The target was acylphosphatase from Acidiferrobacter, possibly a single domain of the protein.

Target sequence: MGLREEAMGCVRLTVTGTVQGVGFRAYVRDEARRLFITGWVRNRANGSVEVLACGPETALEALTERIAKGPAGAQVMGLEREMADEGRVPESFLVRYDEI

Starting minibinder sequence: REIDPDNLTEDDLRRFYRENARAFRAAGISYEEFLKMLGGSPREFNRKLARVLEHMPSSGRRRFFERIVALRQGYRERFRAELQ

Predicted complex (target, then binder):
Amino acid sequence: MGLREEAMGCVRLTVTGTVQGVGFRAYVRDEARRLFITGWVRNRANGSVEVLACGPETALEALTERIAKGPAGAQVMGLEREMADEGRVPESFLVRYDEI
Amino acid sequence: REIDPDNLTEDDLRRFYRENARAFRAAGISYEEFLKMLGGSPREFNRKLARVLEHMPSSGRRRFFERIVALRQGYRERFRAELQ
């Protein structure tokens, strides 16, 4: 038995460490777009970066590895992944801002 | 042979399909549909990609993914006029 389900899905990644103010969101956007993953990335008030990423599991694993490495100047200290219940799969990958 | 997106040839496309034909055919993806997926939207690409990956052993999925991403990059750059 070597075959696993590769259903399209979405995950939410919460990234902690020195991850804001270091080009992290642009890095995630560019990596996600290169890997053809849709979703968004945003800063959170608590200093973390939140990512919604949608695609097949193999692609999500690849993006997760890139995010764990981060851009120059970043230091990823933690990365939490959880399934996201996204009723509508995003069509592109965007940098989001928090609502006012 | 590694795929070079900057020098992608039609032979590279045919070879990749042949090397993975069992998975593509099991997913119902002909060579023509494979070319369409390379030129399609990210959502269309990912949907078909997930179908192909499901018919591959898990140990080979990452390498397949990395190669098809490179193919798609080169395909869209080299065959841009055909994507209108």

All structures described here were predicted, and the binding outcomes were computed from them rather than measured.

## Mutant 1: L53N

L53N was predicted to diminish binding greatly. Leu53, in the binder's third helix, had rested against Glu6 in a target loop, but with asparagine the complex could not be modelled with confidence. Leucine can cover the hydrocarbon portion of a glutamate side chain, which the shorter, polar asparagine probably did poorly.

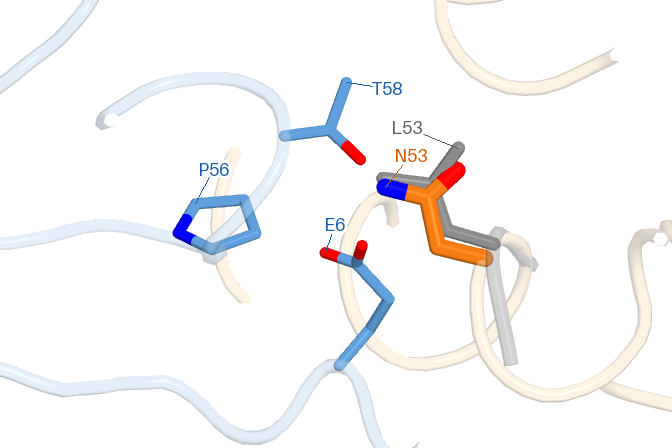
L53N is overlaid on the parent's pose near target Glu6, Pro56 and Thr58, with the old side chain in gray, the new one in orange and target residues in blue. The close-ups each come from a single predicted structure, whose polar contacts are dashed; a bond that most other predictions lack is treated as absent in the text.

## Mutant 2: R43H

R43H left predicted binding essentially unchanged, and the parent sequence was kept. Arg43, in the binder's third helix, had formed a salt bridge with target Glu91, whereas histidine only grazed target Val89. Binder Ala50 also gained contact with target Pro56. The salt bridge appeared dispensable, as solvent-exposed ion pairs often are.

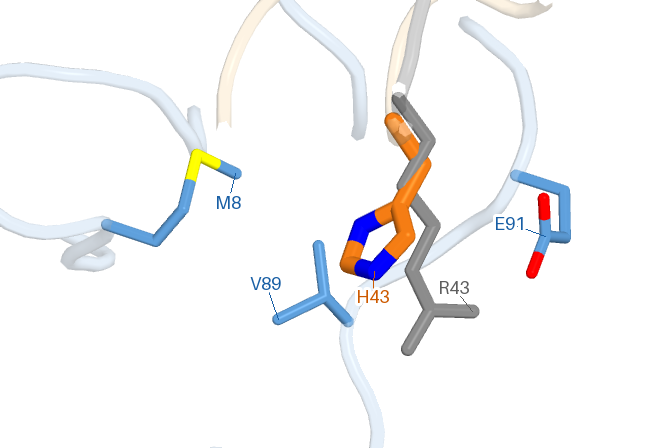
R43H is shown with target Met8, Val89 and Glu91.

## Mutant 3: F65V

The F65V mutant came out behind in the prediction. Phe65, in the binder's fourth helix, had lain across target Leu35, Thr58, Ala59 and Ala62, of which valine reached only Thr58. Valine was probably too short to cover this largely nonpolar patch, and a new salt bridge between binder Glu66 and target Arg34 evidently did not compensate.

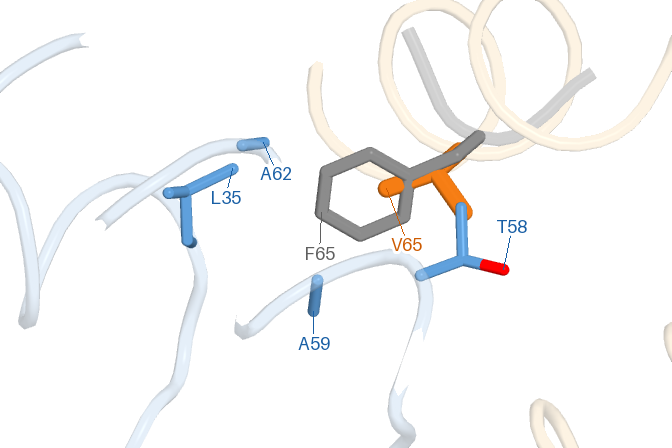
F65V is shown with target Leu35, Thr58, Ala59 and Ala62.

## Mutant 4: R62K

R62K was expected to hurt binding. Arg62, in the binder's fourth helix, had both packed against target Ala62 and paired with target Glu65. Lysine preserved the salt bridge but lost the packing, suggesting that arginine's reach and broad guanidinium group contributed something beyond positive charge.

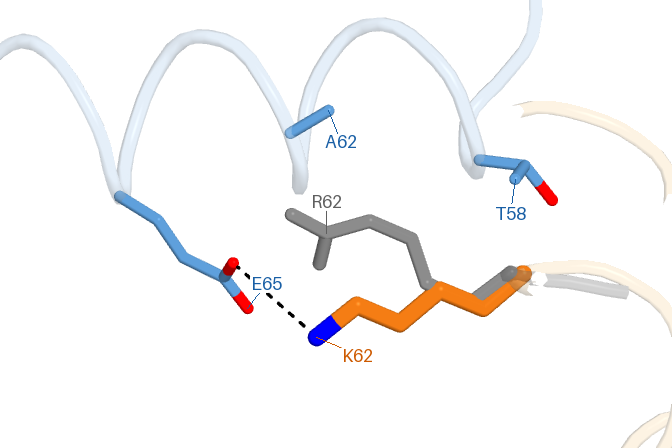
R62K is shown with target Thr58, Ala62 and Glu65.

## Mutant 5: S58T+R61Q

S58T+R61Q was predicted to bind much worse, and no reliable binding mode emerged. In the binder's fourth helix, Ser58 had only brushed target Arg4, while Arg61 had packed against target Arg4 and Glu6, hydrogen-bonding to the backbone of the former and forming a salt bridge with the latter. Neutral glutamine could not supply that ion pair, although the effects of the two substitutions were not separated.

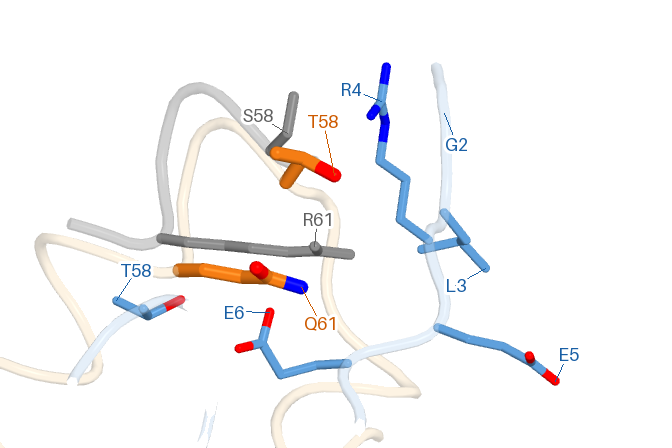
S58T+R61Q is shown with target Leu3, Arg4, Glu5, Glu6 and Thr58.

## Mutant 6: Q73T

Q73T came out ahead in the prediction and was carried into the parent sequence. Gln73, in the binder's fourth helix, had made no consistent contact with the target. Threonine lightly touched target Phe36, and binder Ala50 gained packing against target Pro56. These small changes did not clearly explain the gain, particularly as the same Ala50 contact had appeared in mutants that did not improve.

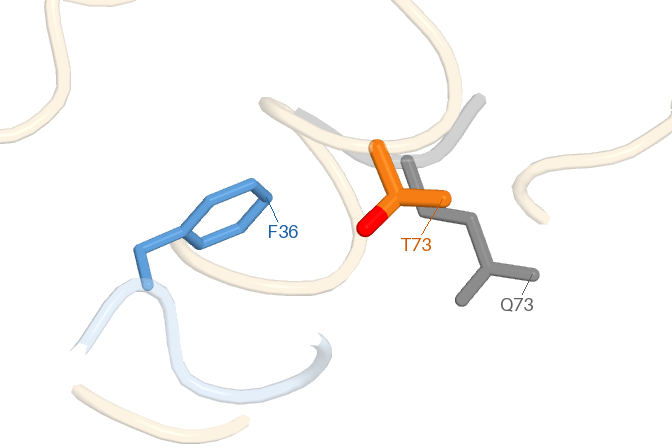
Q73T is shown with target Phe36.

## Mutant 7: R61E

The R61E mutant was expected to be a far weaker binder. In the model of the current parent, binder Arg61 only skimmed target Thr58, yet with glutamate no dependable complex was obtained. That light contact could hardly account for the loss. More plausibly, the substitution placed a negative charge near target Glu6, the arginine's salt-bridge partner in the starting model.

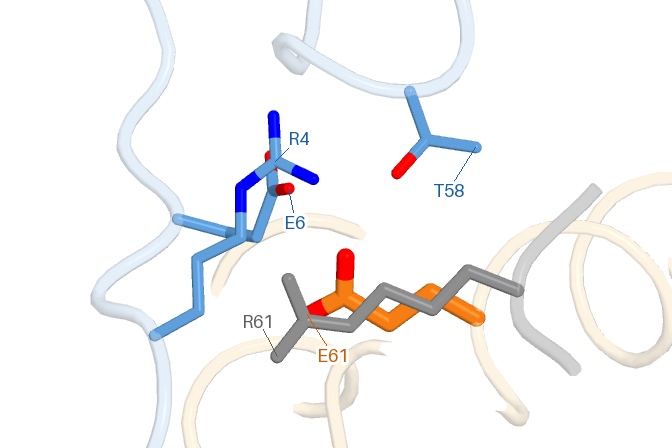
R61E is shown with target Arg4, Glu6 and Thr58.

## Mutant 8: E54S

E54S was predicted to boost binding substantially, and this mutant became the parent sequence. Glu54, in the binder's third helix, had lain against target Glu6 and, in the starting model, close to the like charge of target Glu5. Serine packed against Glu5 and hydrogen-bonded to the backbone of Glu6. The gain probably reflected both relief of repulsion and a hydroxyl group small enough to approach the main chain of this acidic loop.

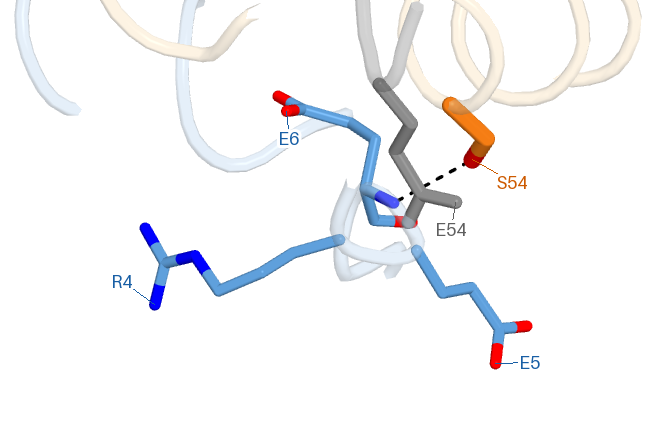
E54S is shown with target Arg4, Glu5 and Glu6.

## Mutant 9: V69T

With V69T, the binder was predicted to bind worse. Val69, in its fourth helix, had packed against target Phe36, and the similarly shaped threonine did so too. The contacts therefore offered no explanation, though exchanging a methyl group for a hydroxyl beside an aromatic ring may have been unfavorable in these surroundings.

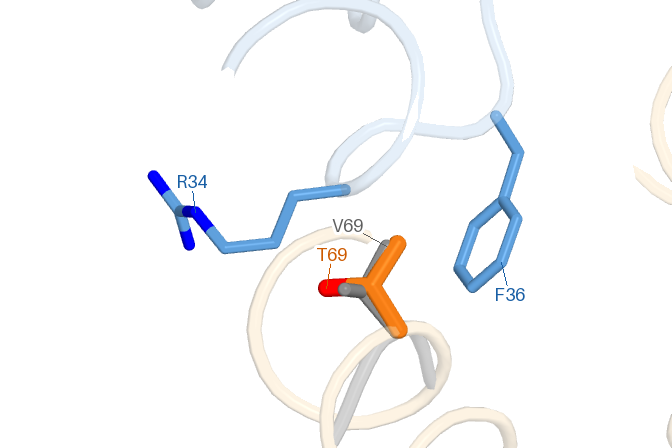
V69T is shown with target Arg34 and Phe36.

## Mutant 10: F65E+R72I

F65E+R72I fell far behind in the prediction, with no trustworthy placement on the target. In the binder's fourth helix, Phe65 had covered the patch around target Leu35 and Ala59, and Arg72 had leaned on target Phe36. Burying a carboxylate on that patch would be costly, and isoleucine lacks arginine's reach, but the loss could not be assigned to either substitution alone.

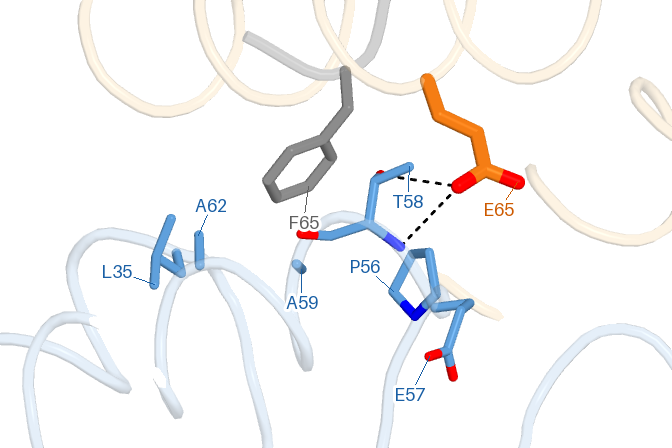
The F65E substitution is shown with target Leu35, Thr58, Ala59 and Ala62.

## Mutant 11: F79R

F79R made no appreciable difference to predicted binding and was not retained. Neither phenylalanine nor arginine at this position, late in the binder's fourth helix, made steady contact with the target. Distance from the interface probably explained why so large a chemical change was tolerated.

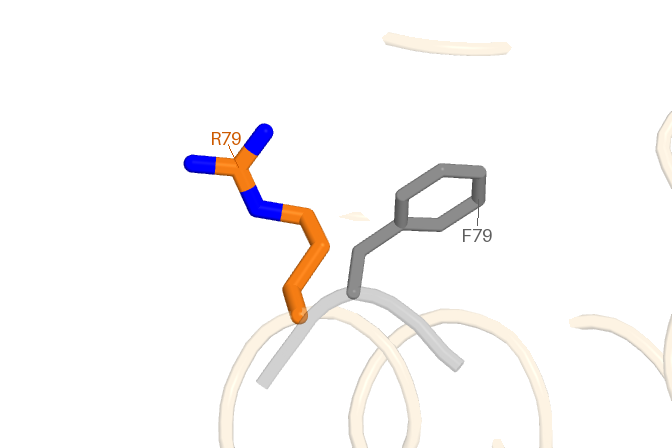
F79R is shown with no target residue near enough to be drawn.

## Mutant 12: R61Y

R61Y was expected to hurt binding severely. In the current parent, binder Arg61 had donated a hydrogen bond to the backbone of target Arg4 and formed a salt bridge with target Glu6, whereas the tyrosine mutant could not be confidently docked. Like glutamine and glutamate before it, tyrosine lacked a positive charge, supporting the inference that this site needed a long, basic side chain.

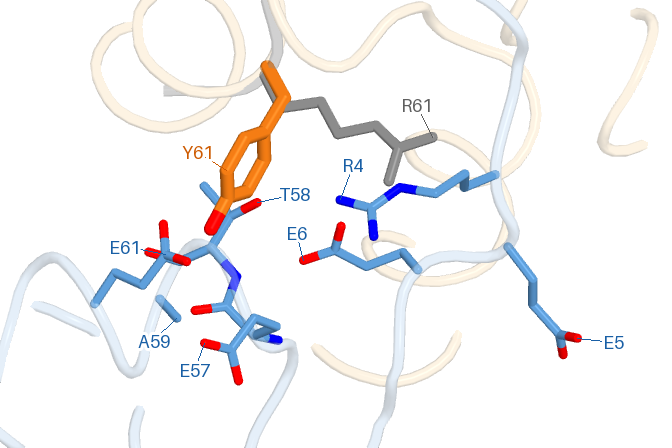
R61Y is overlaid on the parent's pose near target Arg4, Glu5, Glu6 and Thr58.

## Mutant 13: A50W

A50W was predicted to diminish binding sharply. Ala50, in the binder's third helix, had nestled against Met8 and Pro56 in the target's strands, and no credible complex was found with tryptophan. A space suited to a methyl group probably could not accept an indole ring without pushing the helix away.

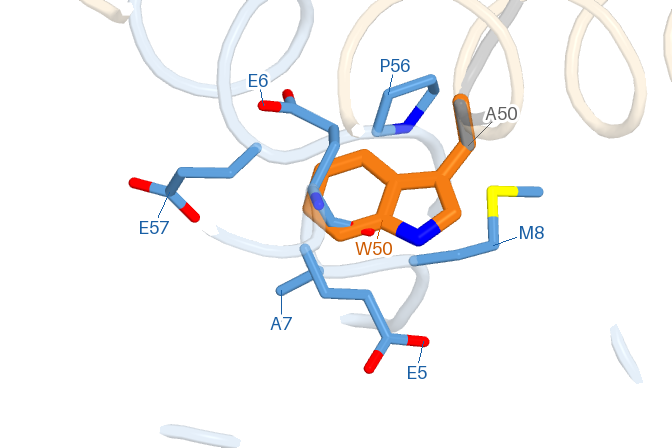
A50W is overlaid on the parent's pose near target Glu6, Ala7, Met8 and Pro56.

## Mutant 14: S54R+R62K

The S54R+R62K mutant was expected to be a much weaker binder. Binder Arg54 lay against target Glu6 but lacked serine's backbone hydrogen bond and its contact with target Glu5. Binder Lys62 only grazed target Thr58 and Glu65, losing arginine's salt bridge and packing. Binder Arg61 also lost its hydrogen bond to target Arg4, and binder Phe65 its contact with target Ala62. R62K had been unfavorable alone in an earlier parent, so both substitutions may have contributed.

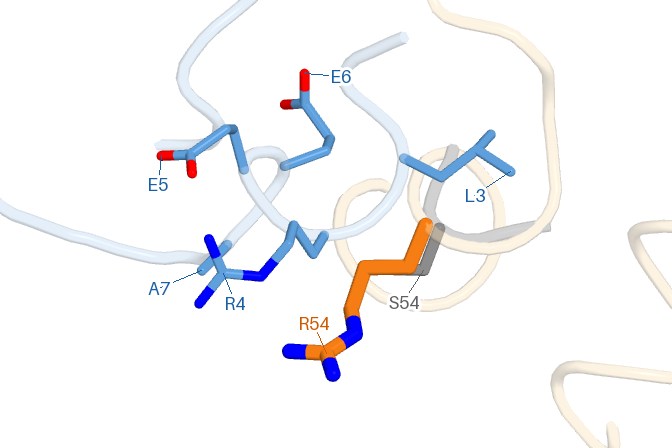
The S54R substitution is shown with target Arg4, Glu5, Glu6 and Ala7.

## Mutant 15: R72M

R72M was predicted neither to help nor to hurt, so the parent sequence stood. Methionine at binder position 72 packed against target Phe36, as arginine had. Binder Pro42 and Arg76 gained contact with that ring while binder Val69 lost it. A long, flexible side chain seemed sufficient here, with or without a charge.

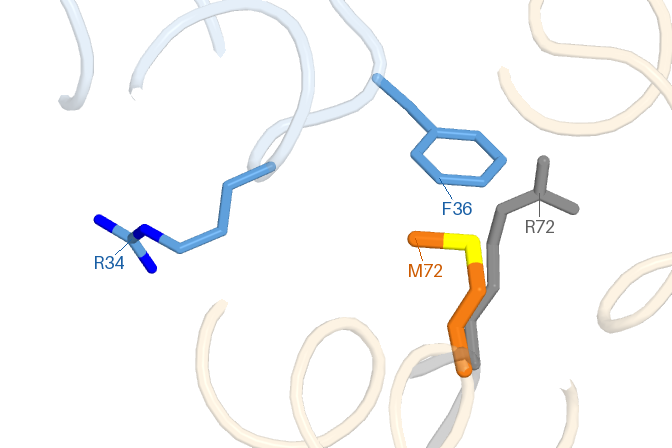
R72M is shown with target Arg34 and Phe36.

## Mutant 16: V69L

V69L came out far behind in the prediction. Binder Leu69 kept valine's contact with target Phe36 and also reached target Leu35, while binder Phe65 lost contact with target Ala62. The larger side chain may have crowded the site and shifted the fourth helix, although these modest contact changes did not fully explain the size of the loss.

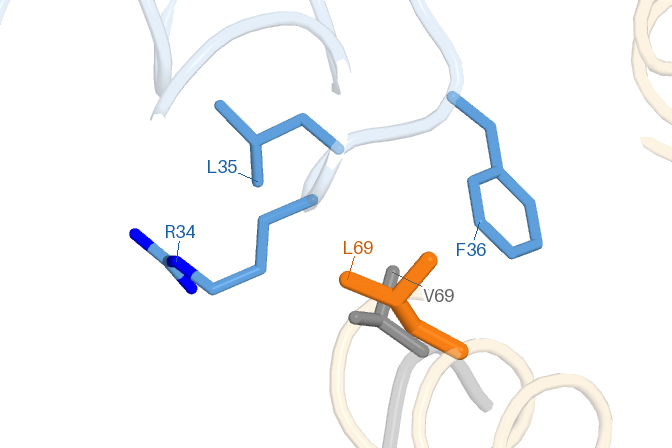
V69L is shown with target Arg34, Leu35 and Phe36.

## Mutant 17: V69T+R72K

V69T+R72K was predicted to bind better, and both substitutions entered the parent sequence. Binder Thr69 and Lys72 packed against target Phe36, as their predecessors had. Binder Pro42 gained contact with the ring, and binder Phe65 lost contact with target Ala62. Because V69T alone had been unfavorable in the same parent, lysine evidently helped when threonine was present, but R72K was never tested alone. The contacts did not reveal why the pair was favored.

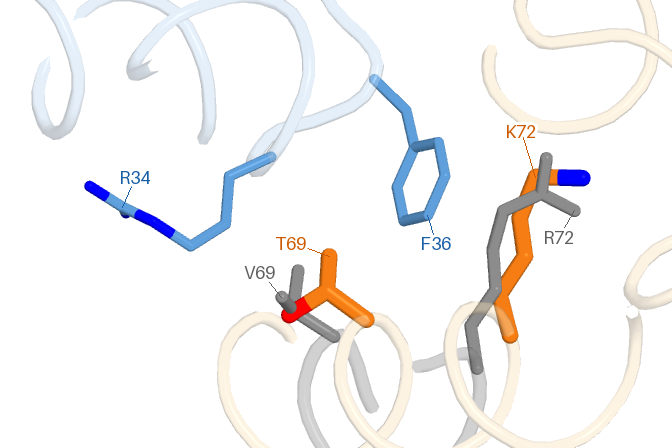
V69T+R72K is shown with target Arg34 and Phe36.

## Mutant 18: G40A

Predicted binding was about the same with G40A, which was not carried forward. Gly40 lay in the loop preceding the binder's third helix, and neither it nor alanine engaged the target consistently. The loop apparently accommodated the added methyl group without disturbing the interface.

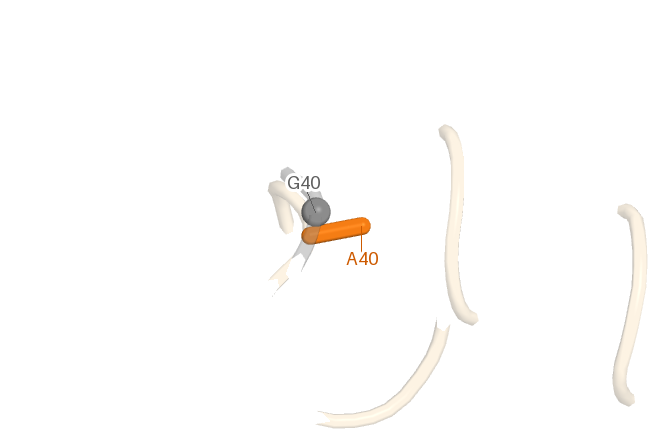
G40A is shown with no target residue within drawing range.

## Mutant 19: F65L

The F65L mutant drew level with the parent sequence in the prediction and did not replace it. Binder Phe65 had packed against target Leu35, Thr58 and Ala59. Leucine retained the latter two, while binder Thr69 picked up Leu35. Together with the earlier result for valine, this suggested that the site required hydrophobic reach but not necessarily an aromatic ring.

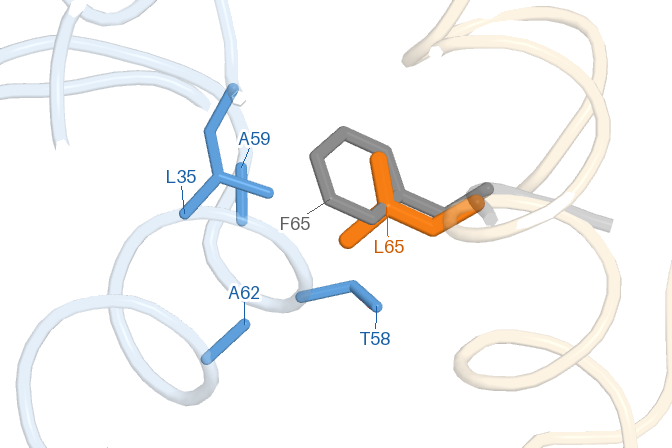
F65L is shown with target Leu35, Thr58, Ala59 and Ala62.

## Final design and preferences of the target

The best design was mutant 17, which differed from the starting sequence by E54S+V69T+R72K+Q73T. It was predicted to bind far better than the start, and its interface was modelled with confidence.

Final sequence: REIDPDNLTEDDLRRFYRENARAFRAAGISYEEFLKMLGGSPREFNRKLARVLSHMPSSGRRRFFERITALKTGYRERFRAELQ

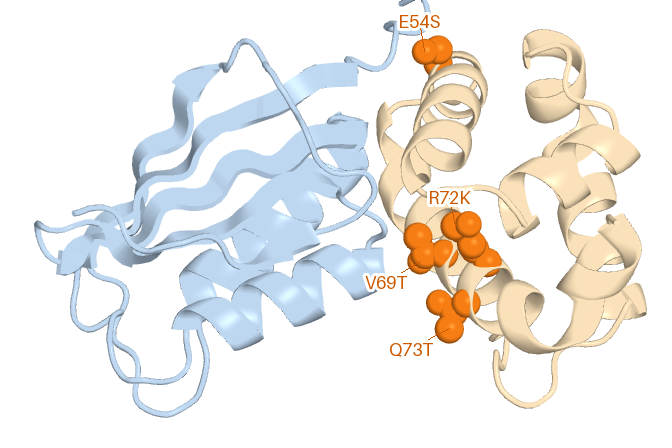
The final complex is shown with the target in pale blue, the binder in pale orange and the side chains that differ from the start as orange spheres.

At the target loop spanning Arg4 to Glu6, the predictions favored a small hydrogen-bonding serine at binder position 54, a hydrophobic leucine at 53, and an arginine at 61 able to engage both the backbone and Glu6. Against target Met8 and Pro56, they favored a small alanine at binder position 50. Neighboring binder Asn46 and Leu49 also packed on this surface, and Asn46 hydrogen-bonded to the backbone of target Phe36, but neither was varied.

On the target's helices, the patch around Leu35, Thr58 and Ala59 was best served by phenylalanine or leucine at binder position 65, while target Ala62 and Glu65 were better matched by arginine than lysine at binder position 62. Around target Phe36, which binder Pro42 and Phe45 also contacted, the predictions favored a compact residue at 69, a long, flexible one at 72 and threonine at 73. Threonine at 69 was advantageous only in combination with lysine at 72. Binder positions 40, 43 and 79 tolerated the substitutions tried.

The predictions argued against acidic residues facing the target's Glu5 and Glu6, replacement of binder Arg61, added bulk at binder positions 50 and 69, and a short polar residue at 53 or a side chain as short as valine at 65.